Designing an antibody Fv against a Serratia zinc ribbon protein

The target is a zinc ribbon domain-containing protein from Serratia, possibly just one domain of it. The site spans helices, strands and loops, and mixes charged, polar and hydrophobic side chains.

Target sequence: MVIFSKRSQPQVNGTIKCPFCAELINPEAIKCKHCGSDVSEHMASPQSASFSLRDIDYTTLLVRSDNLVSLDDGVVKTLAEKMKKQSKSVYPSHIFAEYQGDVTYVKYLLPSTLQEDFVKRLKYWIGRG

Starting heavy and light chains: VH: EVQLVQSGAEVKKPGESLKISCKGSGYTIANYGMHWVRQAPGQRLEWMGSIYENLNKIAYNQKFKDRFVFSLDTSVSTAYLQISSLKAEDTAVYYCARSYRTRLDYWGQGTTVTVSS VL: DIQMTQSPSSVSASVGDRVTITCSASQGEHVVLNWYQQKPGKAPKLLIYHASTLQSGVPSRFSGSGSGTDFTLTISSLQPEDFATYYCQYIYVGIYTFGGGTKLEIK

The predicted pose of the binder on its target:
Amino acid sequence: MVIFSKRSQPQVNGTIKCPFCAELINPEAIKCKHCGSDVSEHMASPQSASFSLRDIDYTTLLVRSDNLVSLDDGVVKTLAEKMKKQSKSVYPSHIFAEYQGDVTYVKYLLPSTLQEDFVKRLKYWIGRG
Amino acid sequence: EVQLVQSGAEVKKPGESLKISCKGSGYTIANYGMHWVRQAPGQRLEWMGSIYENLNKIAYNQKFKDRFVFSLDTSVSTAYLQISSLKAEDTAVYYCARSYRTRLDYWGQGTTVTVSS
Amino acid sequence: DIQMTQSPSSVSASVGDRVTITCSASQGEHVVLNWYQQKPGKAPKLLIYHASTLQSGVPSRFSGSGSGTDFTLTISSLQPEDFATYYCQYIYVGIYTFGGGTKLEIK
Repeated sequence: MVIFSKRSQPQVNGTIKCPFCAELINPEAIKCKHCGSDVSEHMASPQSASFSLRDIDYTTLLVRSDNLVSLDDGVVKTLAEKMKKQSKSVYPSHIFAEYQGDVTYVKYLLPSTLQEDFVKRLKYWIGRG
Repeated sequence: EVQLVQSGAEVKKPGESLKISCKGSGYTIANYGMHWVRQAPGQRLEWMGSIYENLNKIAYNQKFKDRFVFSLDTSVSTAYLQISSLKAEDTAVYYCARSYRTRLDYWGQGTTVTVSS
Repeated sequence: DIQMTQSPSSVSASVGDRVTITCSASQGEHVVLNWYQQKPGKAPKLLIYHASTLQSGVPSRFSGSGSGTDFTLTISSLQPEDFATYYCQYIYVGIYTFGGGTKLEIK
């Protein structure tokens, strides 16, 4: 079941909820003192510009080394970072679900041997940090 | 109303440098690829490379990875091609072009560069 | 190494003629192929993208077809304003490669 992300981080004076354990933490915290999670990326201001994964040049996801075609993992990481910055959710599964249609669109433009690796690497980077 | 407007013609001597500008309007320039294409007199189009600012990716055709530098300044919506140590063989028209979903859909008017002694 | 062969290099034809231009690639996996028109002294103009999709504002007498390694651009009834050089563009692994061009001259 796909869950649309909602604003998961209400702003209140003096405290905010940890995006991982929901305990109250200092708005300037970089690490949750309750669960130990790194929360530094969740303290950044939301991006105002609309990011559209579907509109990228999907060939930028590809790199040739010798005679081998593989994913450019640096580009995948950058896409994951943009998805996380634009999303109002801090939960990786919700962030991925917000983009599921676009991910499917891009996936099927890739060589068949790289399609599942793309999804796997994208999920990895969305979940990191 | 996407437009790409390039800087004017240049006449240079061998060994000099130049910087061609390409100002984009009607869209957010950092969100799309910017490609550079050169055409020597009477010759075919030659892809030089691309910069995807929003993906932190710059790609150069191997022929152009020395002396040619792409950059983008989002504050003025302008892409740049810098050419150093100019040679007579750099005489060409230089185009910028926007990439959208693997196609170059809008092109600048071209910048004529003449390098002669 | 992907090689592109565009043919013919030039063609002379009369107004009203059907003109066909071909592009062949040495490999066909995951090919993106586009067609551009360039008039003397002007920037190229995108005509057809992804082999067969007509760009907005391009007259319907232009069409593209093909898949794999072999692609064609067809002008069904040549008009005087179609005098130009035509380029295919092959895109593979983020590398954009133009064909050698076809100069179309009207008799």

Numbering is sequential along each chain, and antibody residues are marked heavy or light. All structures and binding outcomes here are computed, and none is measured. Each candidate is made from and compared with the reference, the best design so far.

How does binding shift, if at all, with light Y92E and V93A? Predicted binding shifts upward, and this candidate becomes the reference. In CDR-L3, light Y92 only grazes target V69, whereas glutamate forms a salt bridge with target R64. The smaller alanine keeps target R64 and V69 but gives up L62 and V63. The charge pair is a plausible cause, though neither change is tested alone.

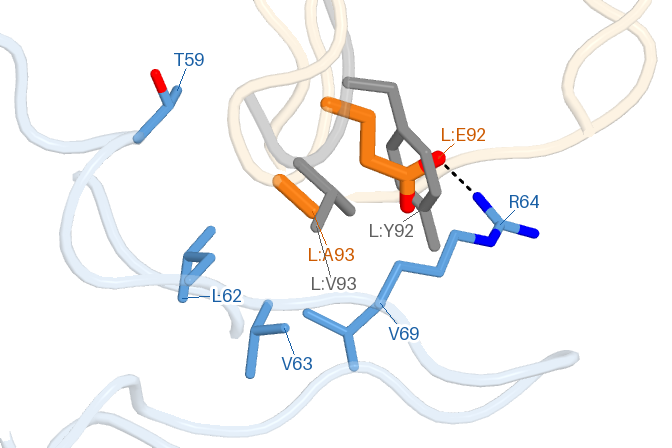
Light Y92E and V93A near target L62, V63, R64 and V69, with old side chains gray, new ones orange and target residues blue. Only one of the repeated predictions is pictured each time, with dashes for its possible hydrogen bonds; a bond that most other predictions lack is treated as absent in the text.

Do heavy T102R and light I91L help or hurt? They hurt predicted binding and are dropped. In CDR-H3, arginine reaches target T59 but loses threonine's backbone hydrogen bond to target D57. The antibody shifts, and heavy S99 loses its bond to that aspartate too. The leucine rests on target T59 as isoleucine does, so suspicion leans toward the bulky arginine.

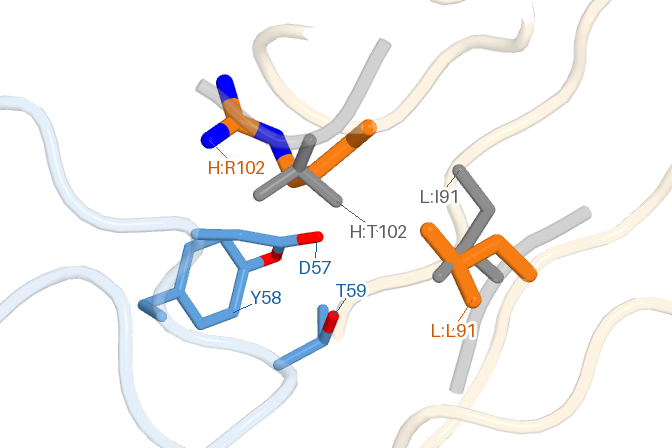
Heavy T102R and light I91L near target D57, Y58 and T59.

Is heavy R101G good news or bad? Very bad, by prediction, so the reference stays. This CDR-H3 arginine lies against target R54 and D55, forming a salt bridge with the latter despite the like charge nearby. Glycine offers only a backbone bond to target D55. The antibody settles differently, gaining light-chain contacts while heavy Y52 and S99 lose their bonds to target D57. The arginine appears to help position the loop.

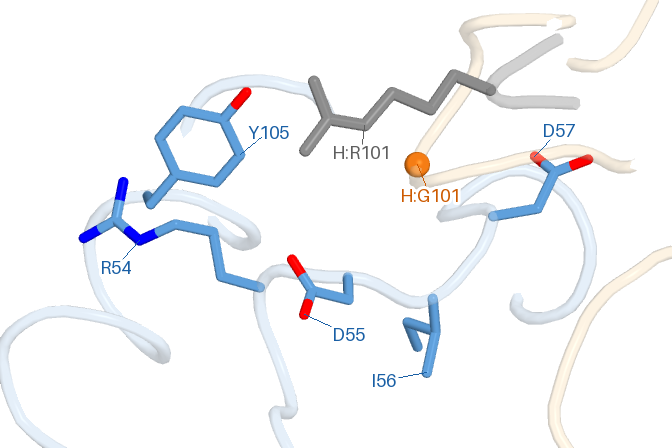
Heavy R101G near target R54, D55, I56 and D57.

With heavy R101S and light A93Y, does the binder become more or less sticky? Far less sticky, the prediction says, and neither change is kept. Serine only skims target R54, D55 and I56, without arginine's salt bridge. Tyrosine keeps target V69 but leaves R64, which also loses its bridge to light E92. Losing both charge pairs may explain the drop.

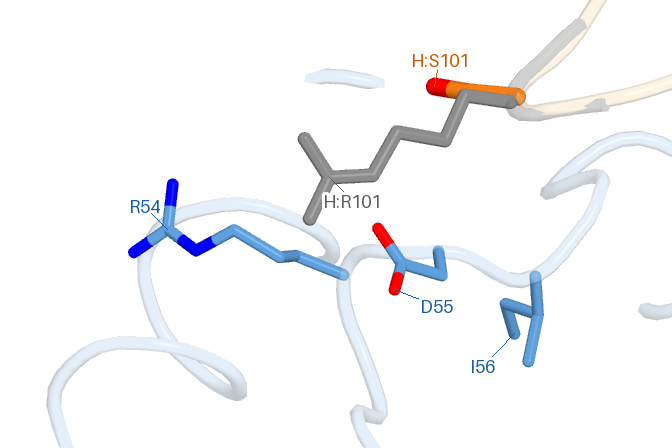
Heavy R101S near target R54, D55 and I56, with the old binder laid onto the new pose.

Will heavy S99R with Y100M bind better or worse? Far worse, as computed, so the reference holds. The original CDR-H3 serine and tyrosine hydrogen-bond to target D57 and D55 respectively, and hydroxyls suit such carboxylates. Both hydroxyls disappear, but the candidate cannot be placed reliably, so its contacts are unknown.

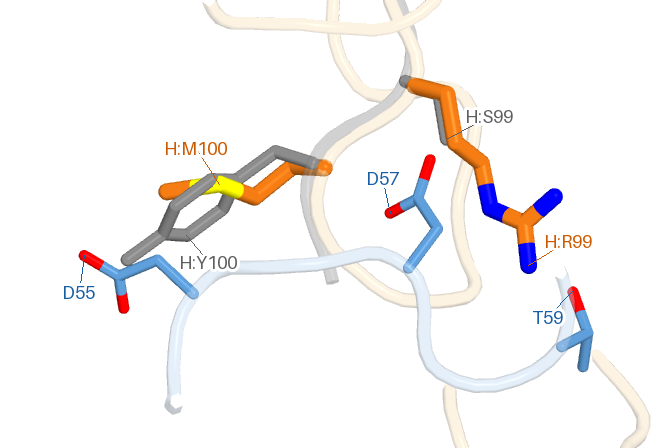
Heavy S99R and Y100M laid onto the earlier pose, near target D55, D57 and T59.

Which way, if any, does binding move with heavy Y52Q and T102H? Predicted binding falls sharply, and both are discarded. Heavy Y52, in CDR-H2, bonds to target D57 and lies against it and T60, whereas glutamine merely brushes T60. Histidine gains bonds to the backbone of target I56 and Y58, but heavy S99 loses its bond to target D57. The new bonds apparently cannot offset the losses.

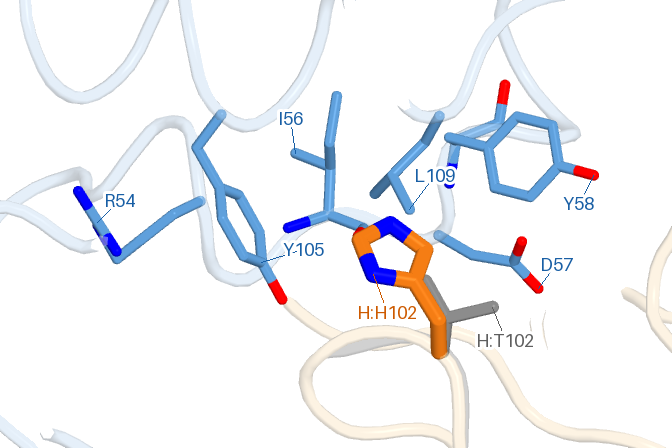
Heavy T102H near target I56, D57 and Y58, with the old binder laid onto the new pose.

Do heavy H35K, K57W and R101K, with light E29L, help or hurt? They hurt greatly in the prediction, and none is kept. Heavy K57 bonds to the backbone of target T60 and L62 and pairs with target D72, all of which tryptophan forfeits. Heavy K101 touches target D55 without a salt bridge, light L29 loses glutamate's bond to target S112, and heavy K35 finds no steady partner. Light-chain contacts with target Y58, T59 and R64 also go, and no single change can be blamed.

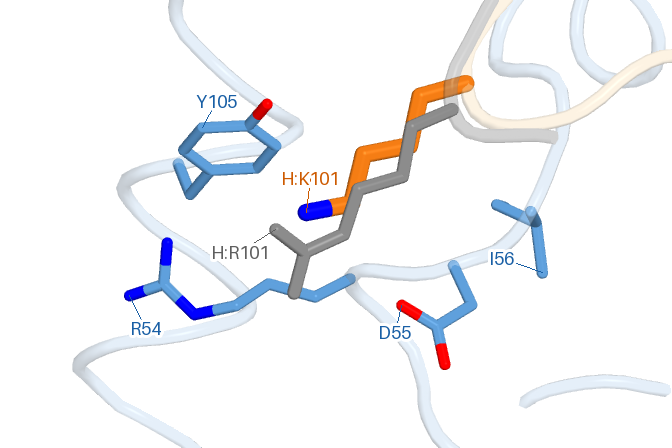
Heavy R101K near target R54, D55 and I56, with the old binder laid onto the new pose.

Are heavy Y52F and L55E good news or bad? Very bad for modelled binding, so the reference stands. Phenylalanine lacks the hydroxyl that bonds to target D57, and glutamate puts a charge where leucine meets target T60. An acid may be unwelcome in this partly hydrophobic spot, but without a dependable pose that remains conjecture.

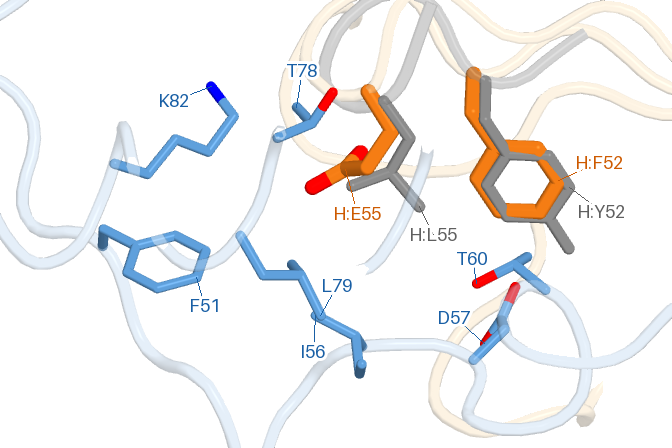
Heavy Y52F and L55E laid onto the earlier pose, near target D57, T60 and L79.

Do heavy N54Y and L55M, with light H30N and G94S, alter stickiness? The binder is predicted to be stickier, and this candidate becomes the reference. In CDR-H2, tyrosine trades a backbone bond to target K82 for contact with I56 and a bond to the D57 backbone, while methionine meets target V75 instead of T60. Light N30 keeps target P111 but sheds histidine's hydrogen bonds, and light S94 only grazes the target. Better hydrophobic coverage may contribute, as may new bonds from heavy R101 to target R54 and Y105.

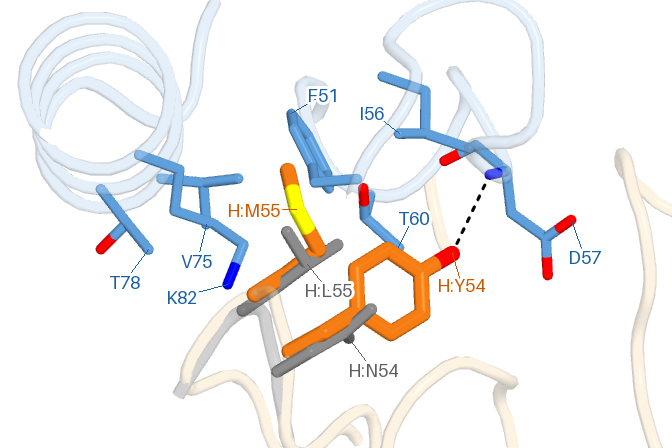
Heavy N54Y and L55M near target I56, D57 and V75, with the old binder laid onto the new pose.

Will heavy R103E with light Y96L bind better or worse? Better, as computed, and both carry forward. Neither new side chain touches the target steadily, and the old tyrosine only brushes target D57 and T59. Elsewhere, the light S94 backbone gains bonds to target T59, while heavy S99 and R101 lose bonds to target D57 and Y105. The benefit seems indirect.

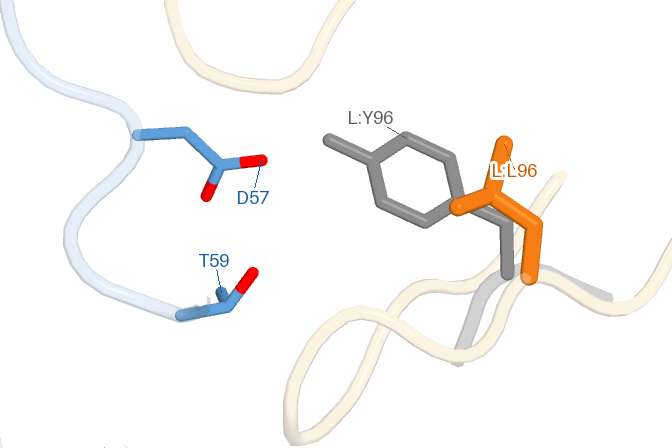
Light Y96L near target D57 and T59.

How does binding shift, if at all, with heavy L104M? It shifts upward in the prediction, giving a new reference. Neither residue at this CDR-H3 position makes lasting target contact. The pose moves and heavy Y52 loses its bond to target D57, so the contacts do not explain the gain.

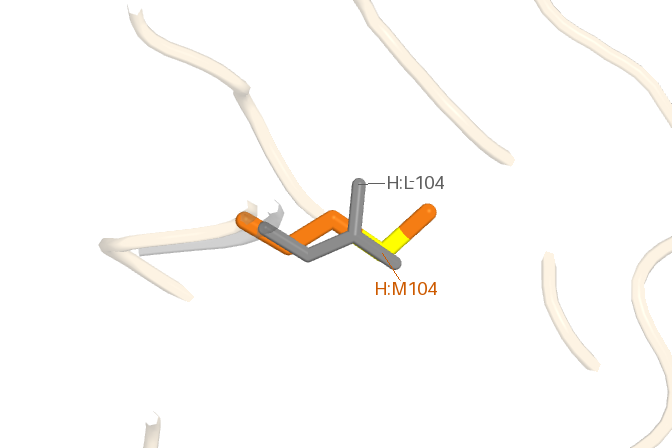
Heavy L104M, with no target residue close enough to draw.

Does light N30H help or hurt? Neither: predicted binding is about the same, and asparagine stays. Restoring this CDR-L1 histidine exchanges hydrogen bonds with target Y58 and L110 for packing against L110, while keeping P111. The two arrangements seem comparably useful.

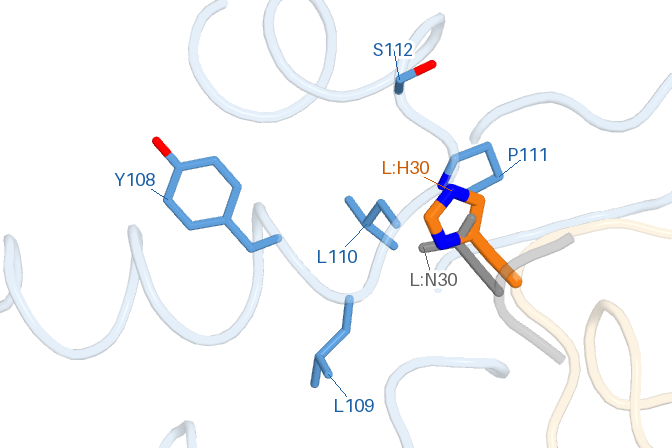
Light N30H near target L110, P111 and S112.

Are heavy Y54F, Y100D and R101Y, with light A93F, good news or bad? Very bad for predicted binding, and all are dropped. The reference's tyrosines bond to target D57 and D55, its arginine lies against target D55 and I56, and its alanine meets target L62 and V63. The new aspartate could repel target D55, and light F93 could crowd the strand, but no trustworthy pose emerges to check either idea.

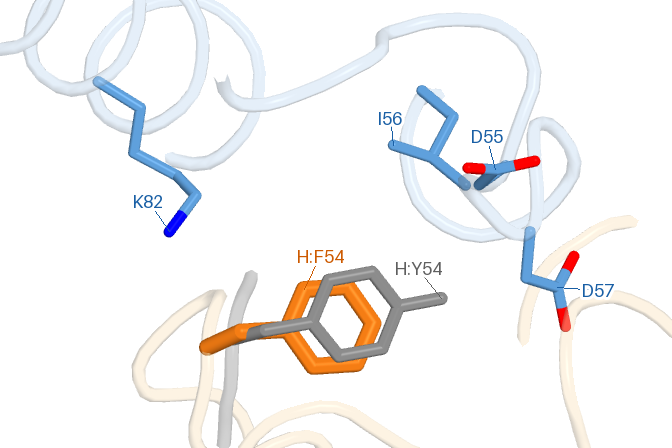
Heavy Y54F laid onto the earlier pose, near target D55, I56 and D57.

With light A93V and S94G, does the binder become more or less sticky? Less sticky, by prediction, so the reference is unchanged. Valine adds contact with target R64 and V69, but glycine loses all of serine's hydrogen bonds to target T59 and T60. The extra packing apparently fails to replace that polar network.

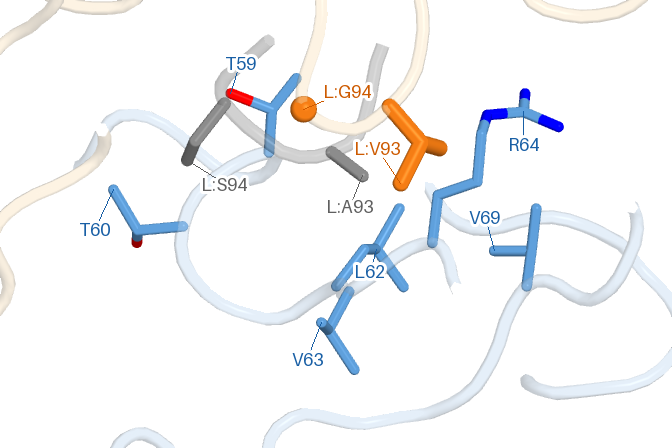
Light A93V and S94G near target T59, T60, R64 and V69.

Will heavy T102A with light S94G bind better or worse? Far worse, as modelled, and neither is kept. Glycine again gives up the bonds to target T59 and T60. Alanine gains a backbone bond to target D57, which threonine now only skims. As the pose moves, heavy M55 and R101 leave target I56, and CDR-H2 picks up target K82. The threonine may help seat the loops, though its effect is not isolated.

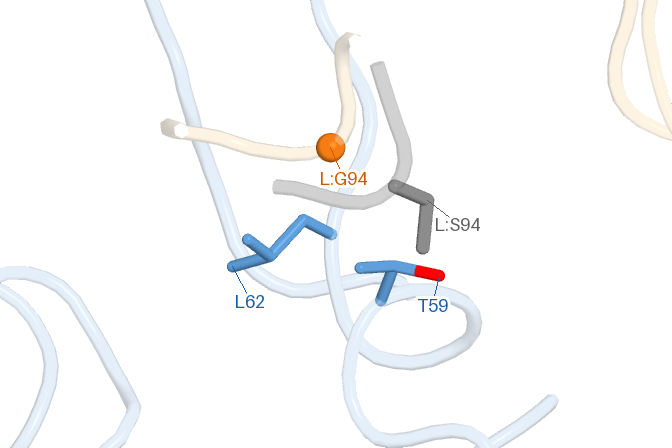
Light S94G near target T59 and L62, with the old binder laid onto the new pose.

Which design comes out best? It combines heavy N54Y, L55M, R103E and L104M with light H30N, Y92E, V93A, G94S and Y96L. It is predicted to bind far better than the start, with a confidently modelled interface.

Final sequences: VH: EVQLVQSGAEVKKPGESLKISCKGSGYTIANYGMHWVRQAPGQRLEWMGSIYEYMNKIAYNQKFKDRFVFSLDTSVSTAYLQISSLKAEDTAVYYCARSYRTEMDYWGQGTTVTVSS VL: DIQMTQSPSSVSASVGDRVTITCSASQGENVVLNWYQQKPGKAPKLLIYHASTLQSGVPSRFSGSGSGTDFTLTISSLQPEDFATYYCQYIEASILTFGGGTKLEIK

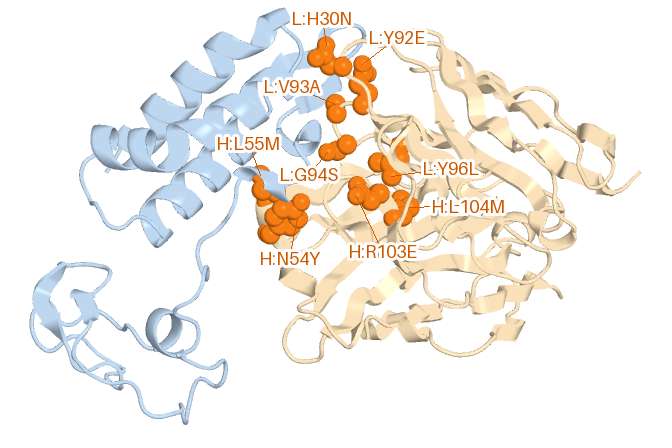
The final complex, with the target pale blue, the binder pale orange and side chains that differ from the start as orange spheres.

What does this target want from a binder? The predictions favor matched charges, with light E92 facing target R64 and heavy K57 facing target D72. Along target D55 to T60, they favor tyrosines at heavy 52, 54 and 100, arginine at heavy 101, and a small hydrogen-bonding serine at light 94. Nonpolar side chains complete the fit: heavy M55 against target I56, V75 and L79, light V32 and I91 against target Y58 and T59, and a compact light A93 beside the strand. Light 30 accepts asparagine or histidine, and methionine is favored at heavy 104 without steady contact.

The predictions argue most directly against stripping away the heavy R101 side chain. Less certainly, because the changes come in groups, they disfavor an acid at heavy 55 or 100, bulk at heavy 99, heavy 102 or light 93, and replacing heavy Y52, heavy K57 or light S94.